An arginine on a helix of the target, a DUF982 domain-containing protein from Rhizobium, lies where the heavy-chain and light-chain loops of a designed antibody Fv meet. All structures and outcomes described here are computed predictions that no measurement has verified.

Target sequence: MSKYLWNRSVTVVTGENSHHVTINNTEQALKFLLREWPTGKADRVHAMAKKTLISTYHSQGSVDEACDAFLAAAVSAGIVVRD

Starting Fv: VH: QVQLQESGPGLVKPSETLSLTCTVSGGSISSRGSNWGWIRQPPGKGLEWIGSIFFGKFIYYNPSLKSRVTISVDTSKNQFSLKMNSMTAADTAVYYCARITDYYDSSSGFRIVGGFQYWGQGTLVTVSS VL: QSALTQPPSVSGAPGQRVAISCTGSSANIGGNMYVHWYQQLPRTAPKLLIYGDNKRPSGVPDRFSGSQSGTSASLVITGLQPEDEADYFCQSFDDIDLSDVFGTGTKVTVL

The predicted pose of the binder on its target:
């Protein structure tokens, strides 16, 4: 099993509500945090999620931990469509 | 209006444990978009962040204090608490609890976690040998 | 270092402009983290003055403004008033240490 594939998906809205992105693994989540987060600015929750995703991407944490951290950041930002 | 009040002993002996409680009124401690923190200020000196709790479960600490600090939440009492072990004279300070709020950014459509918007009045804790 | 650097003091006459610098690093302000500012009057709790780099909470006069560029931020007070005499602290988040960091503080004196 790939240690990057999540047991669940998270669907988020970026920019206008017409753009849904489904996140299934740690690499997709990390790319989303780095490229799609608004204005390139980060709050604490974004920074915390990024650190966890980088750690799990380099085999320092679990995929469940990565998914939970990303979901918390997305919920905090108010962008989750379906978790 | 959200209001915060610190409570606990004003005097602690060296090597003992400080225990402070922040009581929140005018809002729920578990409200979405509400996050909470502890900050201290030695007399005549600057502000030092101790730790924060996000979404009632993600707790982060100042790395220099992490080994001796515990933050906890009691949702049934609408309170969050600070315990700090092994107190020394250098820990003499005014201790504040505070609420971190979020705000909506209409240009991005995202909610953003902001600053410490609401503060308690502070409680002086003196560590006296 | 875990603290953001501010000048210890600045001063100005009533009606003048003062600016307070706040210098961090690539781990915080330079890492695109937001900056917040606080005013602390003597023997009172800090009060949020600026959040999200440049936004004012309700009740904060528009003579207070914030900006950020590179690894630094600035708080500007125009039309300085006697009641502006206070300590001012910047604050950001360090994404290496996952910690809030406050500035060293600046005392504003109204001459």

Numbering is sequential along each chain, and residues without a heavy-chain or light-chain label belong to the target. Initially the arginine, R44, contacts heavy-chain F54, I100 and G114 and light-chain F93 and D100. The site also includes the loop preceding R44, the helix as far as K51, and a second helical stretch around A72 to A77. Each variant is compared with its parent, the best design up to that point.

The first replacement is heavy-chain R111→Y in CDR-H3, and the resulting Fv is predicted to bind about as tightly as the parent. Both residues rest against A77 and share a main-chain hydrogen bond with it, an interaction that presumably asks little of the side chain. The parent is retained.

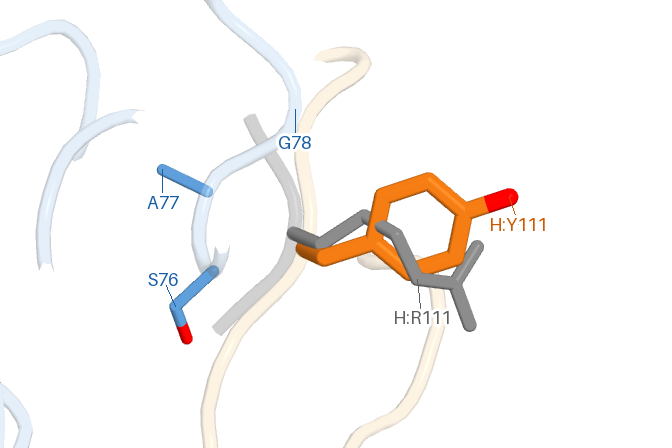
Heavy-chain R111→Y is shown beside S76, A77 and G78, with the old side chain in gray, the new one in orange and target residues in blue. Throughout, dashed lines are the polar contacts of just the one model drawn; the description keeps to bonds found in a majority of the models.

Heavy-chain G114→L, also in CDR-H3, is predicted to hinder binding. The glycine backbone hydrogen-bonds to R44, whereas leucine holds no stable contact and the Fv shifts on the target. Heavy-chain R111 gains a salt bridge to D43 but loses its hydrogen bond to A77, and heavy-chain F110 leaves A77 and I79. The loop may need the small size or backbone freedom of glycine, which is kept.

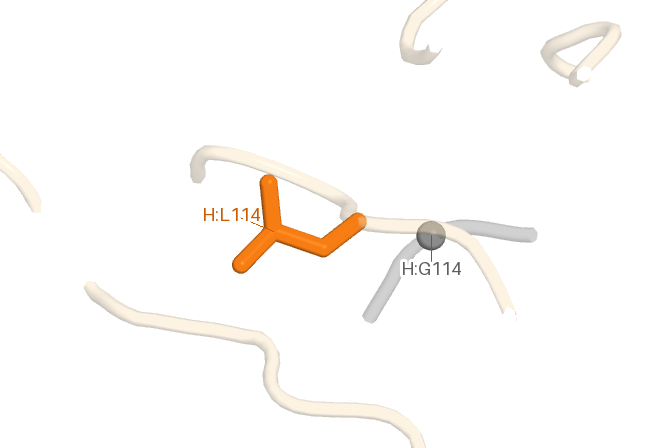
Heavy-chain G114→L is shown, with no target residue near enough to draw.

The light-chain H36→K variant is expected to engage the target far less strongly than the parent. This CDR-L1 histidine only grazes R44, yet with lysine the Fv can no longer be placed reliably on the target. A positive charge next to the arginine is a plausible cause, and the replacement is dropped.

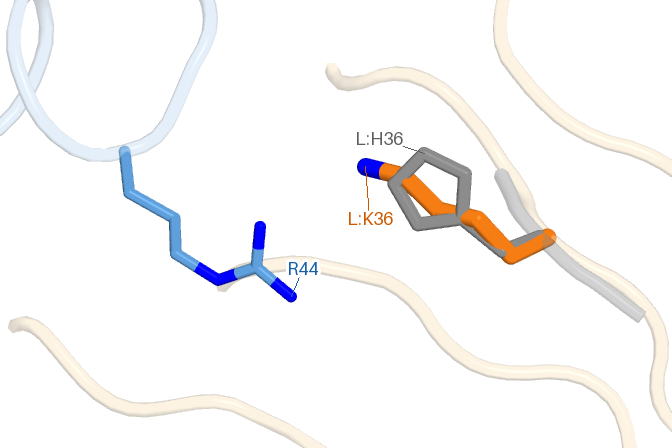
Light-chain H36→K is shown near R44, with the variant overlaid on the parent's pose.

Against the parent, the predicted binding of heavy-chain F54→L is judged better. In CDR-H2, phenylalanine touches R44, V45 and M48, while leucine touches only V45. The smaller hydrophobic side chain may sit more easily against the helix, although the contacts alone do not explain the gain. This variant becomes the parent.

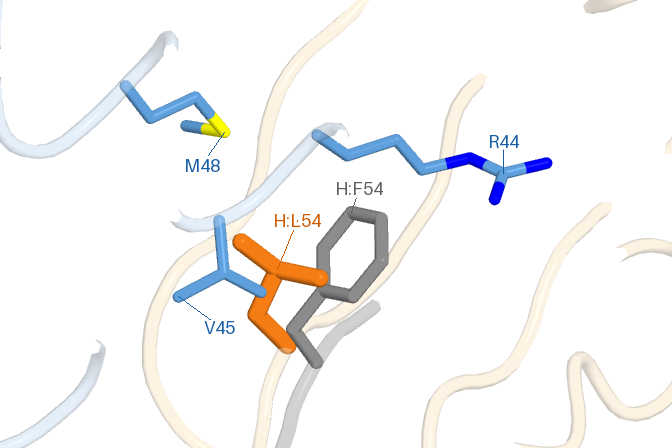
Heavy-chain F54→L is shown with R44, V45 and M48.

With heavy-chain F58→Y in CDR-H2, the modelled Fv is about as tight a binder as the parent. Either ring lies against A72, and the added hydroxyl finds no new partner. A hydrogen bond from the light-chain I96 backbone to K51 disappears without evident cost. Phenylalanine stays.

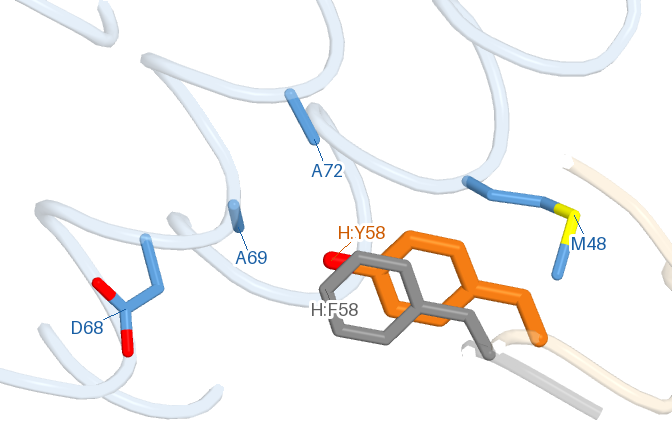
Heavy-chain F58→Y is shown with M48, D68, A69 and A72.

In CDR-L1, light-chain N32→I hinders predicted binding. Asparagine contacts K41 and makes a main-chain hydrogen bond with A42. Isoleucine preserves both and adds packing against G40 and A42, but light-chain Y34 loses D43 and light-chain I96 loses its hydrogen bond to K51. A branched, nonpolar side chain may be poorly suited to this charged loop despite touching more of it. The parent is unchanged.

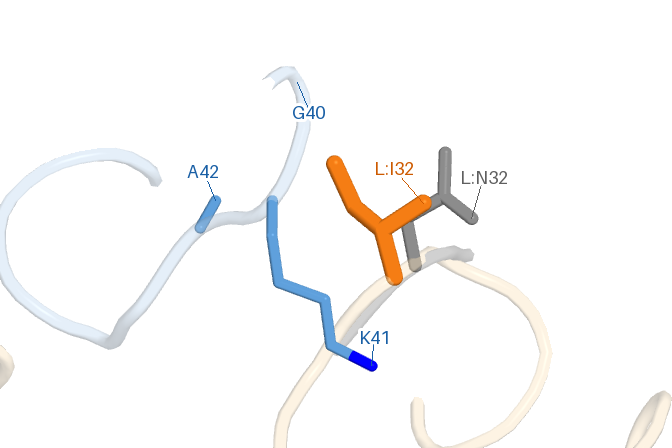
Light-chain N32→I is shown with G40, K41 and A42.

The light-chain D100→A variant is predicted to engage the target far more weakly than the parent. The CDR-L3 aspartate lies against R44 and forms a salt bridge with it. Alanine cannot pair with that charge, which probably explains why no dependable binding arrangement emerges. The variant is discarded.

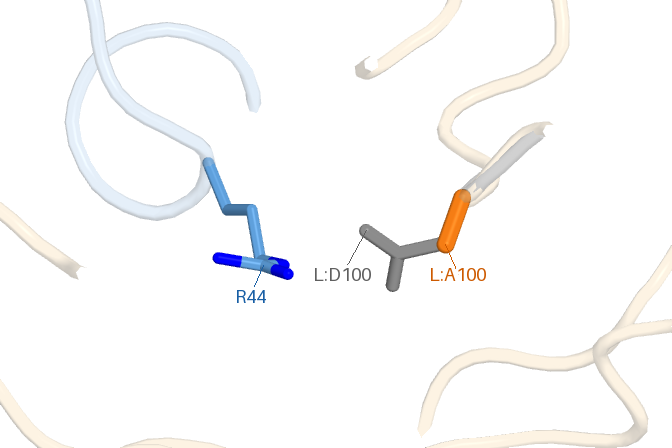
Light-chain D100→A is shown beside R44, with the variant overlaid on the parent's pose.

Computed binding is also judged far worse than the parent's for light-chain D100→L. Leucine is close to aspartate in size but cannot form the salt bridge to R44, and the placement of the Fv is again uncertain. Taken with the alanine result, this suggests that nonpolar bulk cannot stand in for the carboxylate. Aspartate is retained.

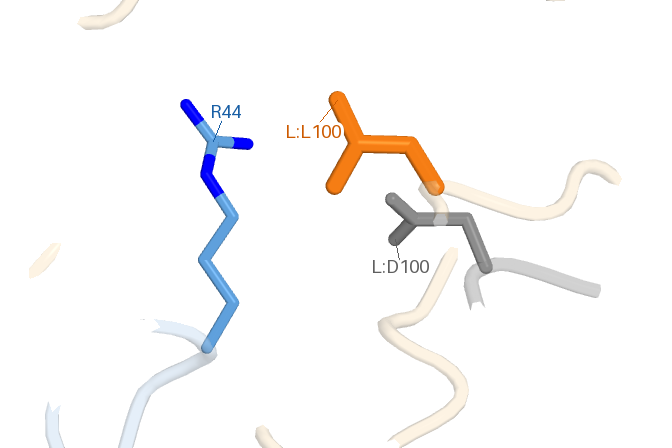
Light-chain D100→L is shown beside R44.

The next replacement is heavy-chain Y60→L in CDR-H2, which gives a tighter predicted binder than the parent. Tyrosine leans on M48, whereas leucine makes no persistent contact with the target. Nearby, heavy-chain L54 reaches R44, heavy-chain F58 reaches D68, and heavy-chain F55 exchanges S76 for V75. The benefit may therefore be indirect, with removal of the large ring letting the rest of the loop settle. The replacement is carried forward alongside heavy-chain F54→L.

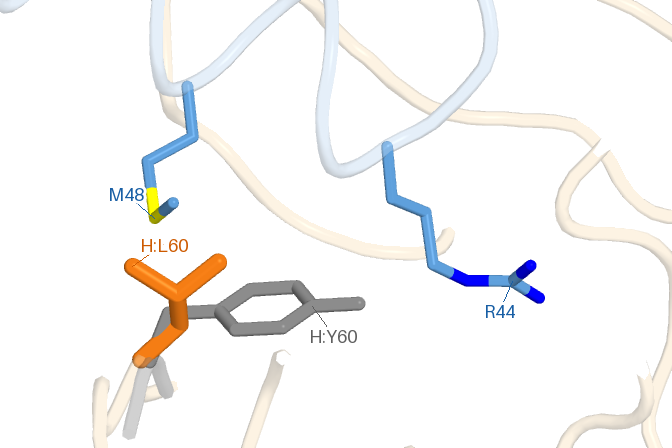
Heavy-chain Y60→L is shown with R44 and M48.

For this new parent, heavy-chain R111→Y is predicted to be binding-neutral. The packing and main-chain hydrogen bond at A77 persist as before. Heavy-chain S108 and I112 now contact T39, and heavy-chain F110 contacts V13, but these additions bring no clear advantage and the replacement is not adopted.

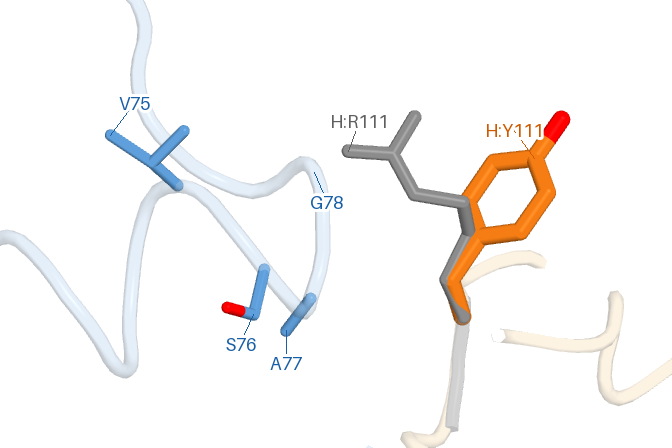
Heavy-chain R111→Y is shown with V75, S76, A77 and G78.

The heavy-chain R111→K variant is expected to engage the target about as strongly as the parent. Lysine keeps the positive charge and the interactions with A77, and also touches S76. The similar results for arginine, tyrosine and lysine suggest that this position works mainly through its backbone. Arginine remains.

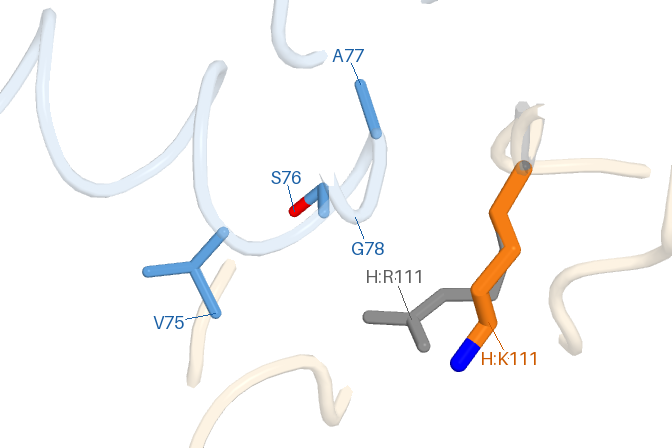
Heavy-chain R111→K is shown with V75, S76, A77 and G78.

Heavy-chain S108→T in CDR-H3 is judged about equivalent to the parent in predicted binding. Serine only brushes T39, and threonine has no lasting contact, although heavy-chain F110 picks up V13. The position appears too peripheral for an extra methyl group to matter, and the parent is kept.

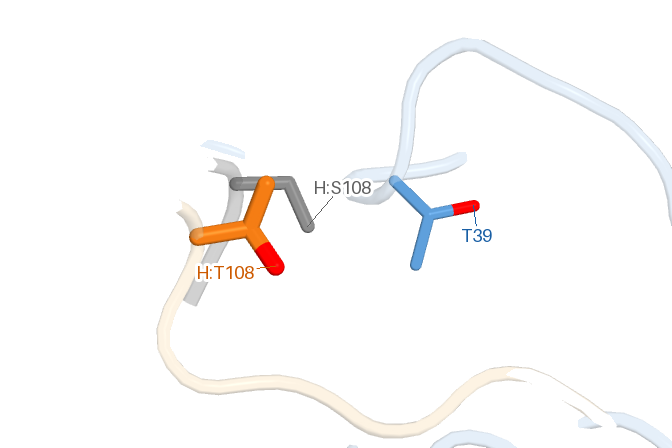
Heavy-chain S108→T is shown near T39.

With heavy-chain I100→V in CDR-H3, the resulting Fv is predicted to bind more tightly than the parent. Valine is one carbon smaller and still rests against R44. Heavy-chain F58, F110 and R111 gain contacts with A69, T39 and G78, respectively. Meanwhile heavy-chain L54 loses V45, light-chain M33 loses A47, and the heavy-chain V113 backbone loses its hydrogen bond to D43. Reduced crowding around R44 is a possible reason, but this mixed exchange does not establish one. The variant becomes the parent.

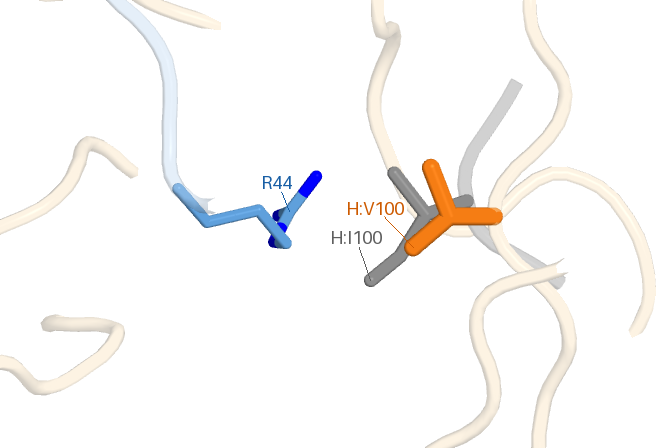
Heavy-chain I100→V is shown beside R44.

In this background, heavy-chain G114→M is predicted to hinder binding. The backbone hydrogen bond to R44 gives way to a glancing contact, and heavy-chain V113 parts from S76. Flexible methionine thus forfeits the same bond as branched leucine, which supports the inference that the loop cannot hold a large side chain here without distortion. Glycine is retained.

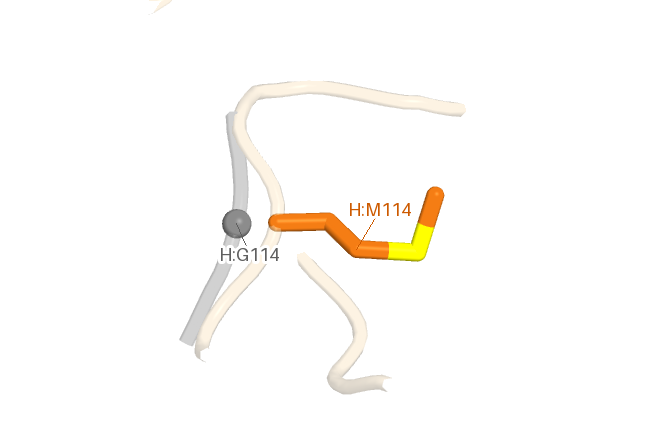
Heavy-chain G114→M is shown, with no target residue within drawing distance.

The light-chain L98→F variant is modelled as engaging the target about as strongly as the parent. In CDR-L3, leucine sits against A47 and K51, and phenylalanine extends this patch to M48. Heavy-chain L54 regains V45 while heavy-chain V100 loses R44, so the changes may offset each other. The replacement is not carried forward.

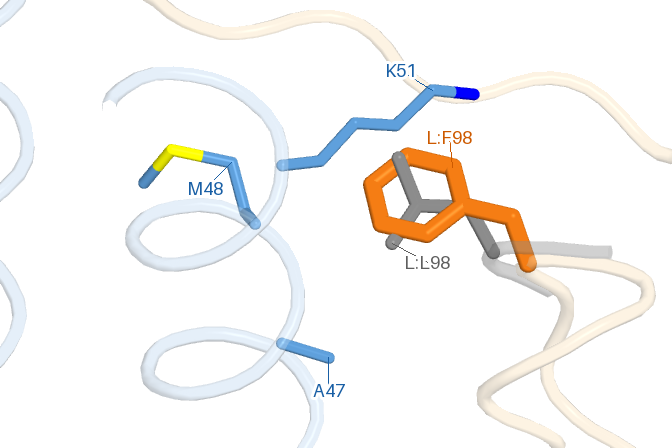
Light-chain L98→F is shown with A47, M48 and K51.

The best design overall carries heavy-chain F54→L/Y60→L/I100→V with an unchanged light chain. Its predicted binding is far better than that of the starting Fv, and its interface is modelled with confidence.

Final Fv: VH: QVQLQESGPGLVKPSETLSLTCTVSGGSISSRGSNWGWIRQPPGKGLEWIGSILFGKFILYNPSLKSRVTISVDTSKNQFSLKMNSMTAADTAVYYCARVTDYYDSSSGFRIVGGFQYWGQGTLVTVSS VL: QSALTQPPSVSGAPGQRVAISCTGSSANIGGNMYVHWYQQLPRTAPKLLIYGDNKRPSGVPDRFSGSQSGTSASLVITGLQPEDEADYFCQSFDDIDLSDVFGTGTKVTVL

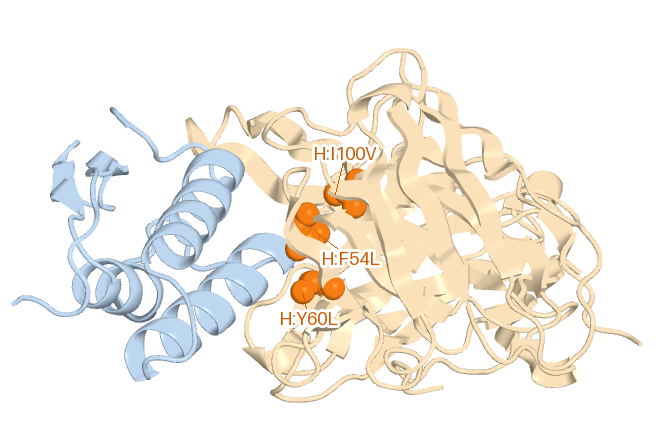
The whole final complex is shown with the target in pale blue, the Fv in pale orange and the side chains of heavy-chain F54→L/Y60→L/I100→V as orange spheres.

The predictions favor a binder organized around R44, with an aspartate at light-chain 100 to pair with its charge and a glycine at heavy-chain 114 to offer a backbone hydrogen bond. Near the R44 helix they favor modest aliphatic side chains, namely leucine at heavy-chain 54 and 60 and valine at heavy-chain 100, each smaller than the residue it replaces. Polar asparagine is preferred to isoleucine at light-chain 32, facing the K41 loop.

Farther out, the final model sets the aromatic rings of heavy-chain F55 and F58 against the second helix, heavy-chain F110 against P38, T39 and I79, and light-chain F93 against R44 and A47. Salt bridges join light-chain D53 to K41, light-chain D95 to K50 and heavy-chain K57 to D68, although no variant tests them directly. Heavy-chain 58, 108 and 111 and light-chain 98 tolerate the replacements tried, and added contact alone does not improve predicted binding. The changes to avoid are a nonpolar residue at light-chain 100, a lysine beside R44 at light-chain 36, and a bulky side chain at heavy-chain 114.